# Fitting a minibinder to a metal-sensitive transcriptional regulator

The target, a metal-sensitive transcriptional regulator from the Terrabacteria group: MKCDITIVNRLKRTQGQVNGVLKLIDNQASCEDIVTQLKAIRSSVDRVIGLITTSNLVQKIEEINKVDLEGIDEALNLLIKSI

The starting binder, 94 residues long: SLEFSKLARVLLKFVIKALKEDGVDDKVEKIEEDAEEELERNSSNATAAYETLDNAFKELAKLAKDEKLKKRIEDIREAFKEFFEHYVRRKAQQ

Modelled complex:
């Protein structure tokens, strides 16, 4: 799994979301609007954490067996999406 | 349905395979059988599946004849713990 490219793109998206929240504050958006956007940012960060922890687990399993674990990647991706 | 127990079984199989290839058979089979029974009984309980597998990995690491293999089993335990902690946090937000 090519996590570093995907992770960078997601973090860039999250950076844009943070900048967007700062602009909402400058434009005197309601607290409700700000909280909604912060929840979206939290979800974006949680997805990145999931990708990193999944990639790390896959890497450790590959190291013990020295094999390609395509089946493990698919199973772990299903777990991430099912939560 | 909770897919976490399926992941735990896959991880168990890989660690068991590595130990058997290192020549450790008898005690490994007992640990595998006990863990598989517990994972089957608790197939919808992610916390129970995590605890079952973590305990199995702890015992399997003790059986490793090679220090590199023991370290790798311990690394898997740690990575699995981090994955489980994220899983629990995500589920609590639902």
């Amino acid at each position: 799994m090519k996590c570093d490219i995907t992770i960078v793109n997601r973090l860039k998206r999250t950076q844009g979301q943070v900048n967007g929240v700062l602009k909402l504050i400058d434009n005197q958006a309601s607290c409700e609007d700000i909280v909604t956007q912060l929840k979206a940012i939290r979800s974006s960060v949680d997805r990145v954490i999931g990708l990193i922890t999944t990639s790390n687990l896959v890497q450790k399993i590959e190291e013990i067996n020295k094999v390609d674990l395509e089946g493990i990647d698919e199973a772990l991706n299903l777990l991430i999406k099912s939560i | 349905s909770l897919e976490f127990s399926k992941l735990a079984r896959v991880l168990l199989k890989f660690v068991i395979k590595a130990l058997k290839e290192d020549g450790v058979d008898d005690k490994v089979e007992k640990i595998e059988e006990d863990a598989e029974e517990e994972l089957e009984r608790n197939s919808s309980n992610a916390t129970a599946a995590y605890e079952t597998l973590d305990n199995a990995f702890k015992e399997l690491a003790k059986l490793a004849k090679d220090e590199k293999l023991k370290k790798r089993i311990e690394d898997i335990r740690e990575a699995f713990k981090e994955f489980f902690e994220h899983y629990v946090r995500r589920k609590a937000q639902q």

The site is a mostly helical stretch of the target, where nonpolar L57, I61, I64, L76, L79 and I83 lie among charged residues such as D46 and K60. The binder meets it with helices 1 and 4. All structures here are computer models, and every effect on binding is predicted from them rather than measured.

Each trial mutates the parent, meaning the best binder so far.

## Trial 1: L69->Y

Binder L69, in helix 4, rests on target I64. Is the L69->Y variant worth synthesizing for tighter binding?

Probably not; predicted binding is about the same, and the parent stays. Tyrosine also rests on I64, so its extra bulk seems to add nothing.

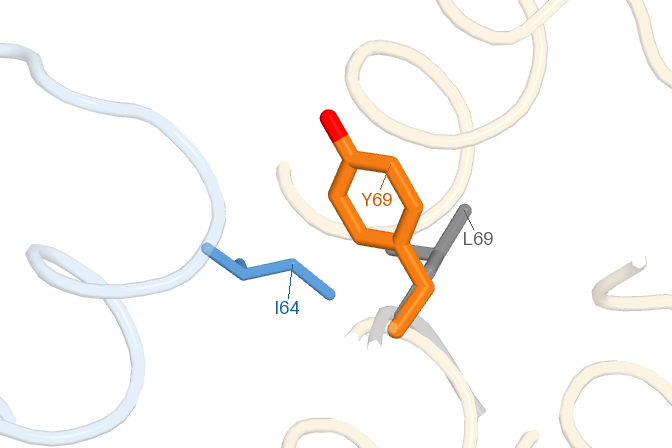
L69->Y beside target I64, with the old side chain gray, the new one orange and the target blue. The close-ups each come from a single predicted structure, whose polar contacts are dashed; some don't hold up in repeat predictions, and the text doesn't count them.

## Trial 2: L11->Q and R72->Y

Binder L11 (helix 1) touches target L57 and I61, while R72 (helix 4) meets target I64 near K66. Do these mutations strengthen or weaken the complex?

They are predicted to weaken it greatly. No reliable binding arrangement emerges. Polar glutamine may suit the greasy patch poorly, but neither mutation is tested alone.

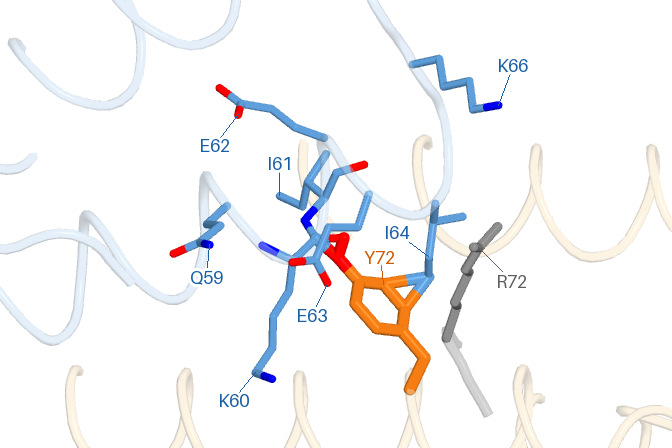
R72->Y with target E63, I64 and K66.

## Trial 3: I76->K

Binder I76, in helix 4, lies against target K60 and I64. How does I76->K affect recognition of the target?

Predicted recognition suffers badly, and the binder cannot be placed with confidence. A likely cause is burying a positive charge beside the target's own lysine.

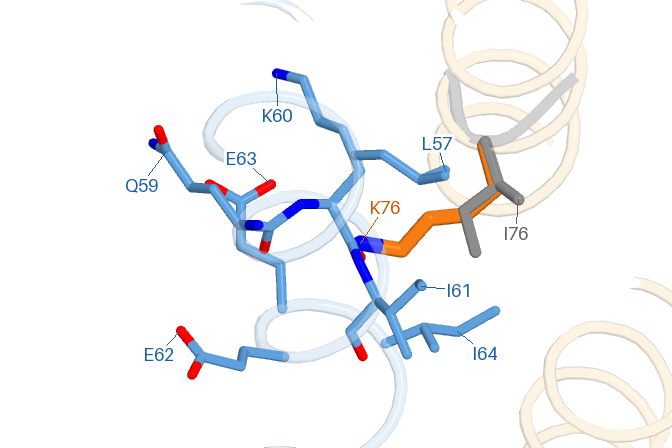
I76->K laid onto the parent's pose, with target K60, I61 and I64.

## Trial 4: I76->Y and A79->Y

In helix 4, I76 touches target K60 and I64, and A79 touches target L57. After both become tyrosine, how well does the binder bind?

Probably far less well; the modelled complex is uncertain. Two large rings may not fit where the helices approach closely.

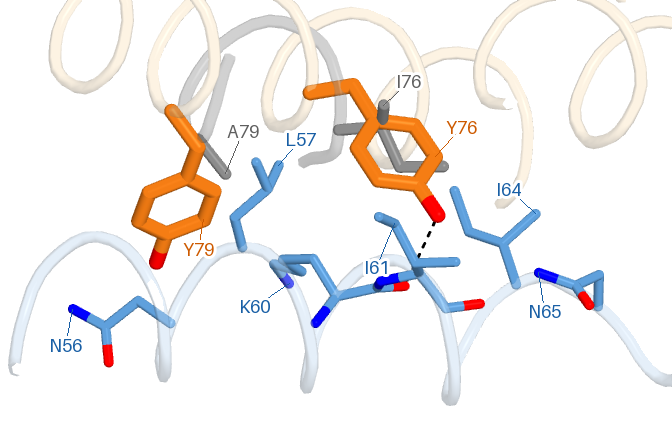
I76->Y and A79->Y with target L57, K60 and I64.

## Trial 5: E3->D and L7->I

In helix 1, E3 touches target L79, and L7 touches target L76 and L79. Should you worry that these mutations might wreck binding?

No, they seem to leave predicted binding alone, and the parent stays. Binder D3 has no lasting contact and I7 keeps only target L79, suggesting some tolerance for conservative changes here.

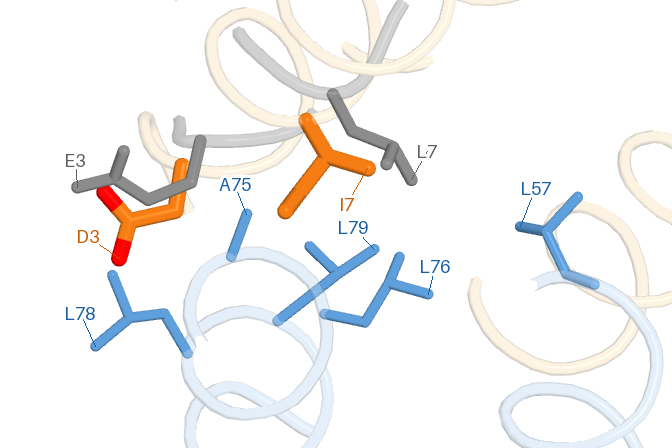
E3->D and L7->I with target L76 and L79.

## Trial 6: H86->F and K91->I

In helix 4, H86 lies over target D46, I49 and G50, hydrogen-bonding to the D46 and G50 backbones. Binder K91 grazes target I83. Is this variant worth making for tighter binding?

Yes, predicted binding improves, and it becomes the parent. Binder F86 covers target I49, G50 and I83, and I91 also settles on I83. Added nonpolar packing apparently outweighs the lost hydrogen bonds, though the credit cannot be divided.

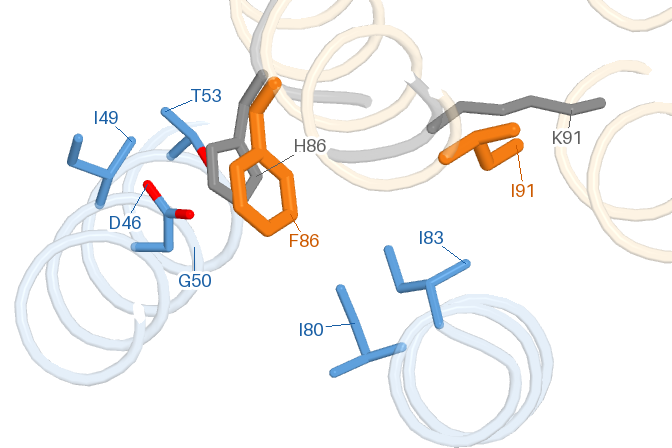
H86->F and K91->I with target I49, G50 and I83.

## Trial 7: E21->K

Binder E21, in helix 1, has no consistent target contact. Does E21->K strengthen or weaken the complex?

It strengthens the modelled complex and is carried forward. K21 only brushes target D68, while binder F14 gains contact with target L69. Replacing a negative charge with a positive one near an aspartate plausibly helps.

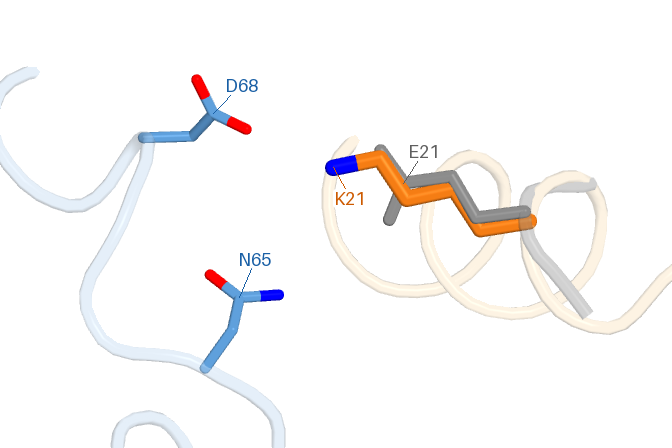
E21->K with target N65 and D68.

## Trial 8: L7->Y and D75->L

Binder L7 sits on target A75 and L76, while D75 (helix 4) touches target K60 near E63. What do these mutations do to recognition?

It is predicted to suffer severely, with no dependable docking. Tyrosine may crowd its neighbours, or losing the aspartate beside target K60 may cost more than relieving repulsion from E63 gains.

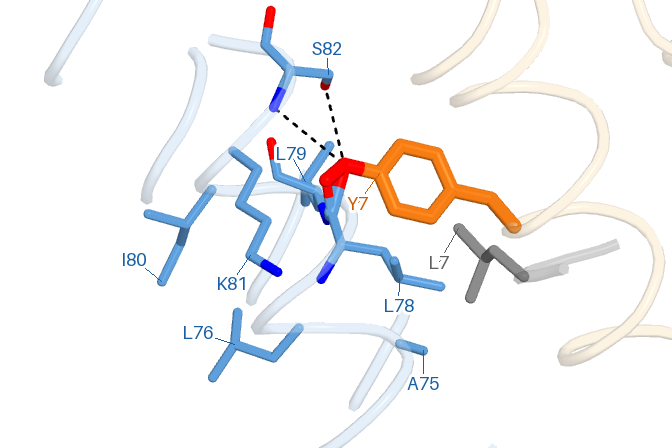
L7->Y with target A75, L76 and L79.

## Trial 9: F14->M and R90->F

Binder F14 (helix 1) nestles among target I61, I64, N65, L69 and I72. Binder R90 (helix 4) touches target I83 and hydrogen-bonds to its backbone. How well does the double mutant bind?

Much less well, by prediction. M14 gains a backbone hydrogen bond to target N65 but misses I64 and L69, and F90 touches I83 without a hydrogen bond. Either loss could matter.

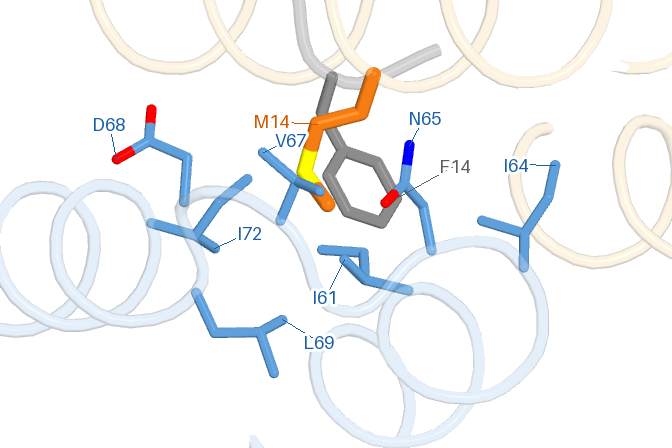
F14->M with target I61, N65 and I72.

## Trial 10: E3->K and F83->Y

Binder E3 meets target L79, and F83 (helix 4) sits among target L57, L76, L79 and I80. Is there reason to fear for binding?

Yes, it is predicted to worsen sharply. K3 only skims the target, and Y83 hydrogen-bonds to target S82 but leaves L76 and I80. The hydroxyl may draw the ring from its nonpolar seat, though the charge reversal could contribute.

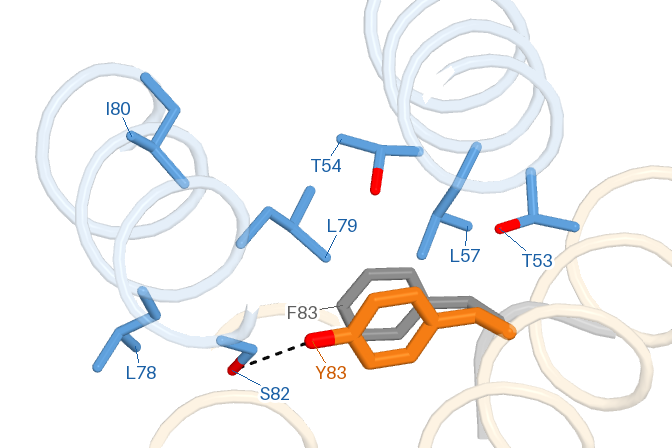
F83->Y with target L57, L79 and S82.

## Trial 11: F14->Q and Y87->L

Binder F14 fills the patch around target I61, I64 and I72, while Y87 (helix 4) covers target L79 and I83. Does this variant merit synthesis?

No, it is expected to bind far worse. L87 keeps both partners, whereas Q14 hydrogen-bonds to target N65 and loses I64 and I72. Polar bonds seem a poor substitute for the ring's packing.

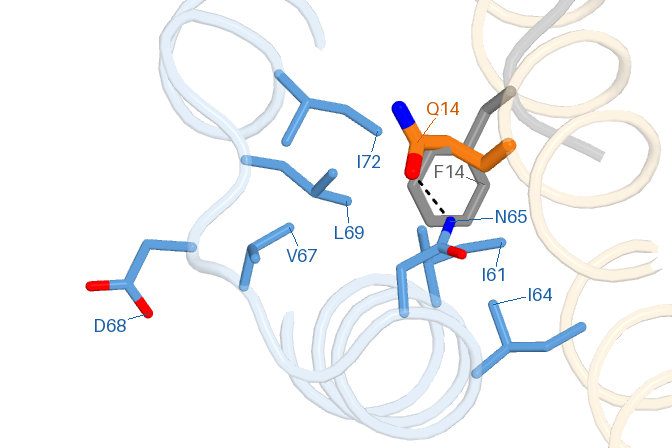
F14->Q with target I61, N65 and L69.

## Trial 12: V10->L and R89->Y

Binder V10 (helix 1) touches target G71 and I72, while R89 (helix 4) has no stable partner. Is the mutant complex stronger or weaker?

Stronger, by prediction, and both mutations join the parent. L10 rests on target I72, and Y89 lies against target D46 and hydrogen-bonds to it. Binder K17 also switches its salt bridge from target D68 to E70. Any of these may contribute.

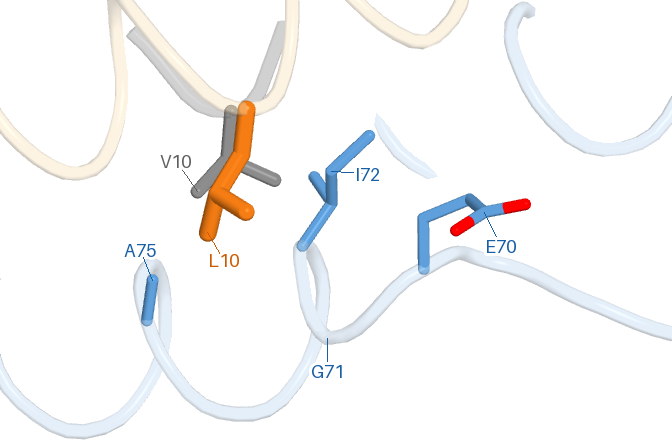
V10->L with target G71 and I72.

## Trial 13: A49->V and Y87->L

Binder A49 (helix 3) makes no regular target contact, while Y87 covers target L79 and I83. How does recognition respond to these mutations?

It suffers in the prediction. V49 remains unengaged, L87 keeps only target I83, and binder I91 loses its contact there. The larger aromatic ring may support this end of the interface better.

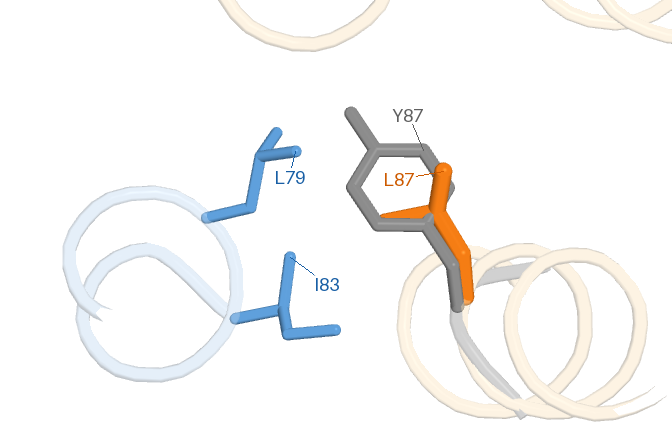
Y87->L with target L79 and I83.

## Trial 14: K17->L

Binder K17, in helix 1, forms a salt bridge with target E70. After K17->L, how well does the binder bind?

Predicted binding is far weaker. Leucine merely grazes target N65 and cannot pair with a charge. Since it is the only mutation, this acidic target loop appears to want a positive partner.

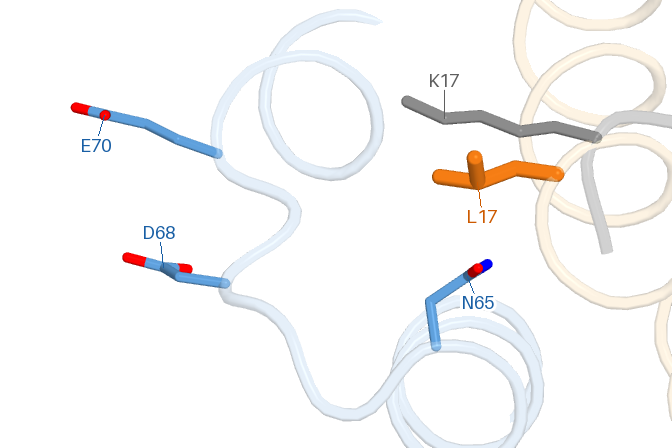
K17->L with target N65, D68 and E70.

## Trial 15: A18->S and R72->K

Binder A18 (helix 1) brushes target I64, and R72 lies along target E63 and I64. Might these mutations ruin binding?

No, computed binding hardly moves, and the parent stays. Both residues keep their contacts, and K72 adds a hydrogen bond to the target E63 backbone. Lysine probably serves as another long, positive side chain.

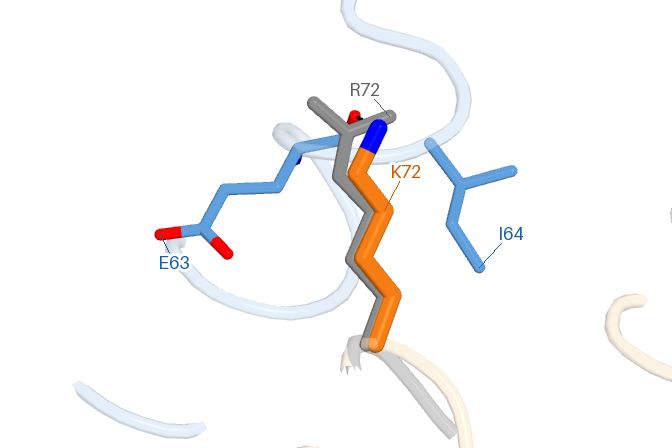
R72->K with target E63 and I64.

## Trial 16: L7->I and E82->R

Binder L7 touches target L76 and L79, while E82 (helix 4) skims target T53 and N56. Would this variant be worth making?

No, it is predicted to bind worse. I7 adds target A75, R82 still skims T53, and binder F86 loses target I83. With other packing gained, the contacts do not clearly explain the decline.

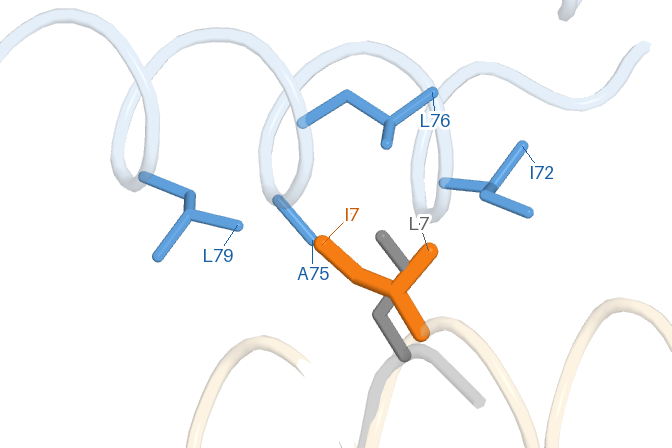
L7->I with target A75, L76 and L79.

## Trial 17: S1->M and F14->W

Binder S1, at the chain's tip, grazes target L79, and F14 contacts target I61, I64, N65 and I72. Do these mutations tighten or loosen the complex?

They are predicted to loosen it greatly. M1 finds no steady partner, and W14 trades target I64 and N65 for L69. Binder E3, F4 and L10 lose contacts too, suggesting that the bulkier ring displaces helix 1.

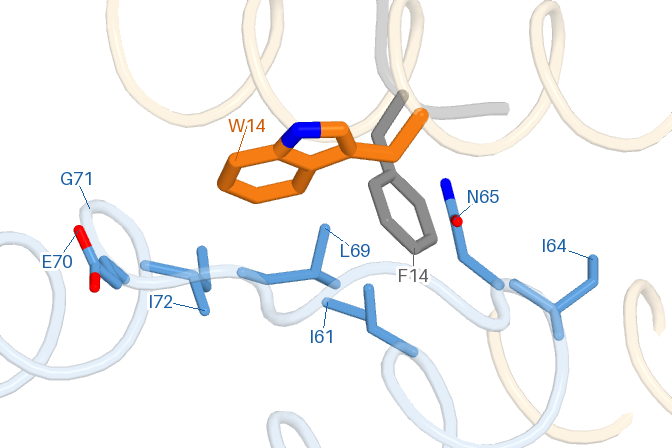
F14->W with target I61, L69 and I72.

## Trial 18: I76->Y and Q93->R

In helix 4, I76 meets target K60, I61 and I64, and Q93 lightly touches target R42 and D46. What happens to recognition with these mutations?

Modelled recognition falls steeply. Y76 also reaches target L57, but binder K17 loses its salt bridge, and R93 sits against positive target R42. Crowding, repulsion or both may be responsible.

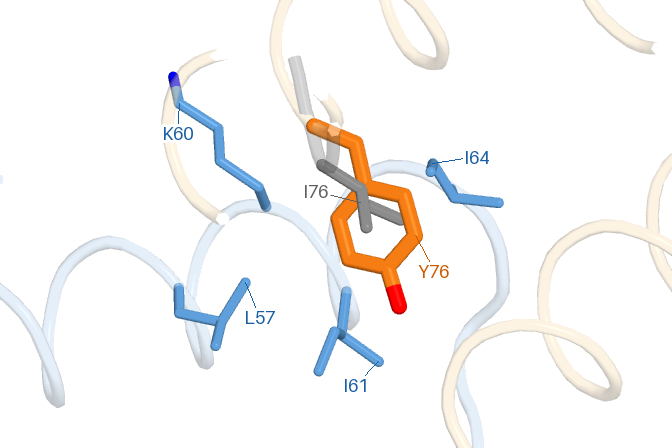
I76->Y with target L57, K60, I61 and I64.

## Trial 19: F4->H and F86->M

Binder F4 (helix 1) leans on target L79, and F86 spans target D46, I49, G50, I80 and I83. Should these mutations worry you?

Yes, binding is predicted to worsen greatly. H4 loses its hold and M86 keeps only target I49, probably because neither offers phenylalanine's broad nonpolar face.

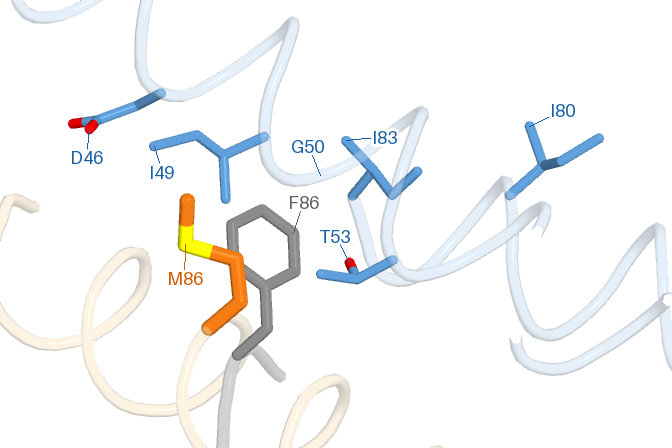
F86->M with target D46, I49 and I83.

## The best design

The design from trial 12 is the best overall and is predicted to bind far better than the start. It carries V10->L, E21->K, H86->F, R89->Y and K91->I.

Its sequence: SLEFSKLARLLLKFVIKALKKDGVDDKVEKIEEDAEEELERNSSNATAAYETLDNAFKELAKLAKDEKLKKRIEDIREAFKEFFEFYVYRIAQQ

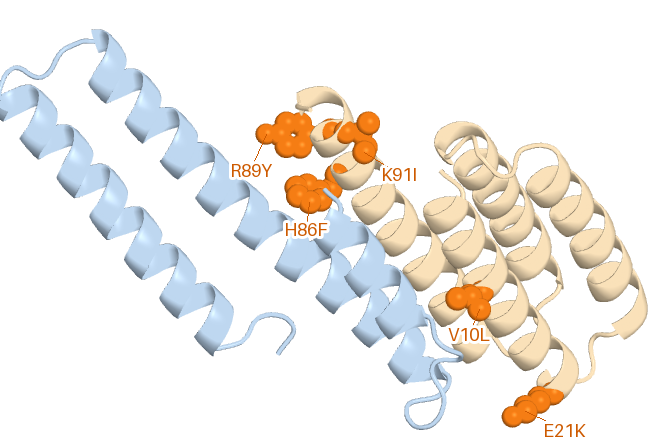
The final complex, with the target pale blue, the binder pale orange and side chains that differ from the start as orange spheres.

## What this target wants

The predictions favor a closely fitted nonpolar face on binder helices 1 and 4. Binder L11, F14 and I76 cover the region around target I61, while L7 and F83 meet target L76 and L79. Binder F86, Y87 and I91 gather around target I83.

At the edges, they favor partners for the target's acids: binder K17 and K21 near target E70 and D68, and binder Y89 and R90 at target D46.

They disfavor charge or extra bulk at binder position 76, added polarity at 11 or 83, and replacing F14, K17 or F86. Most of these lessons come from paired mutations, so the firmest are those tested alone: keep lysine out of position 76, and place it at 17 and 21.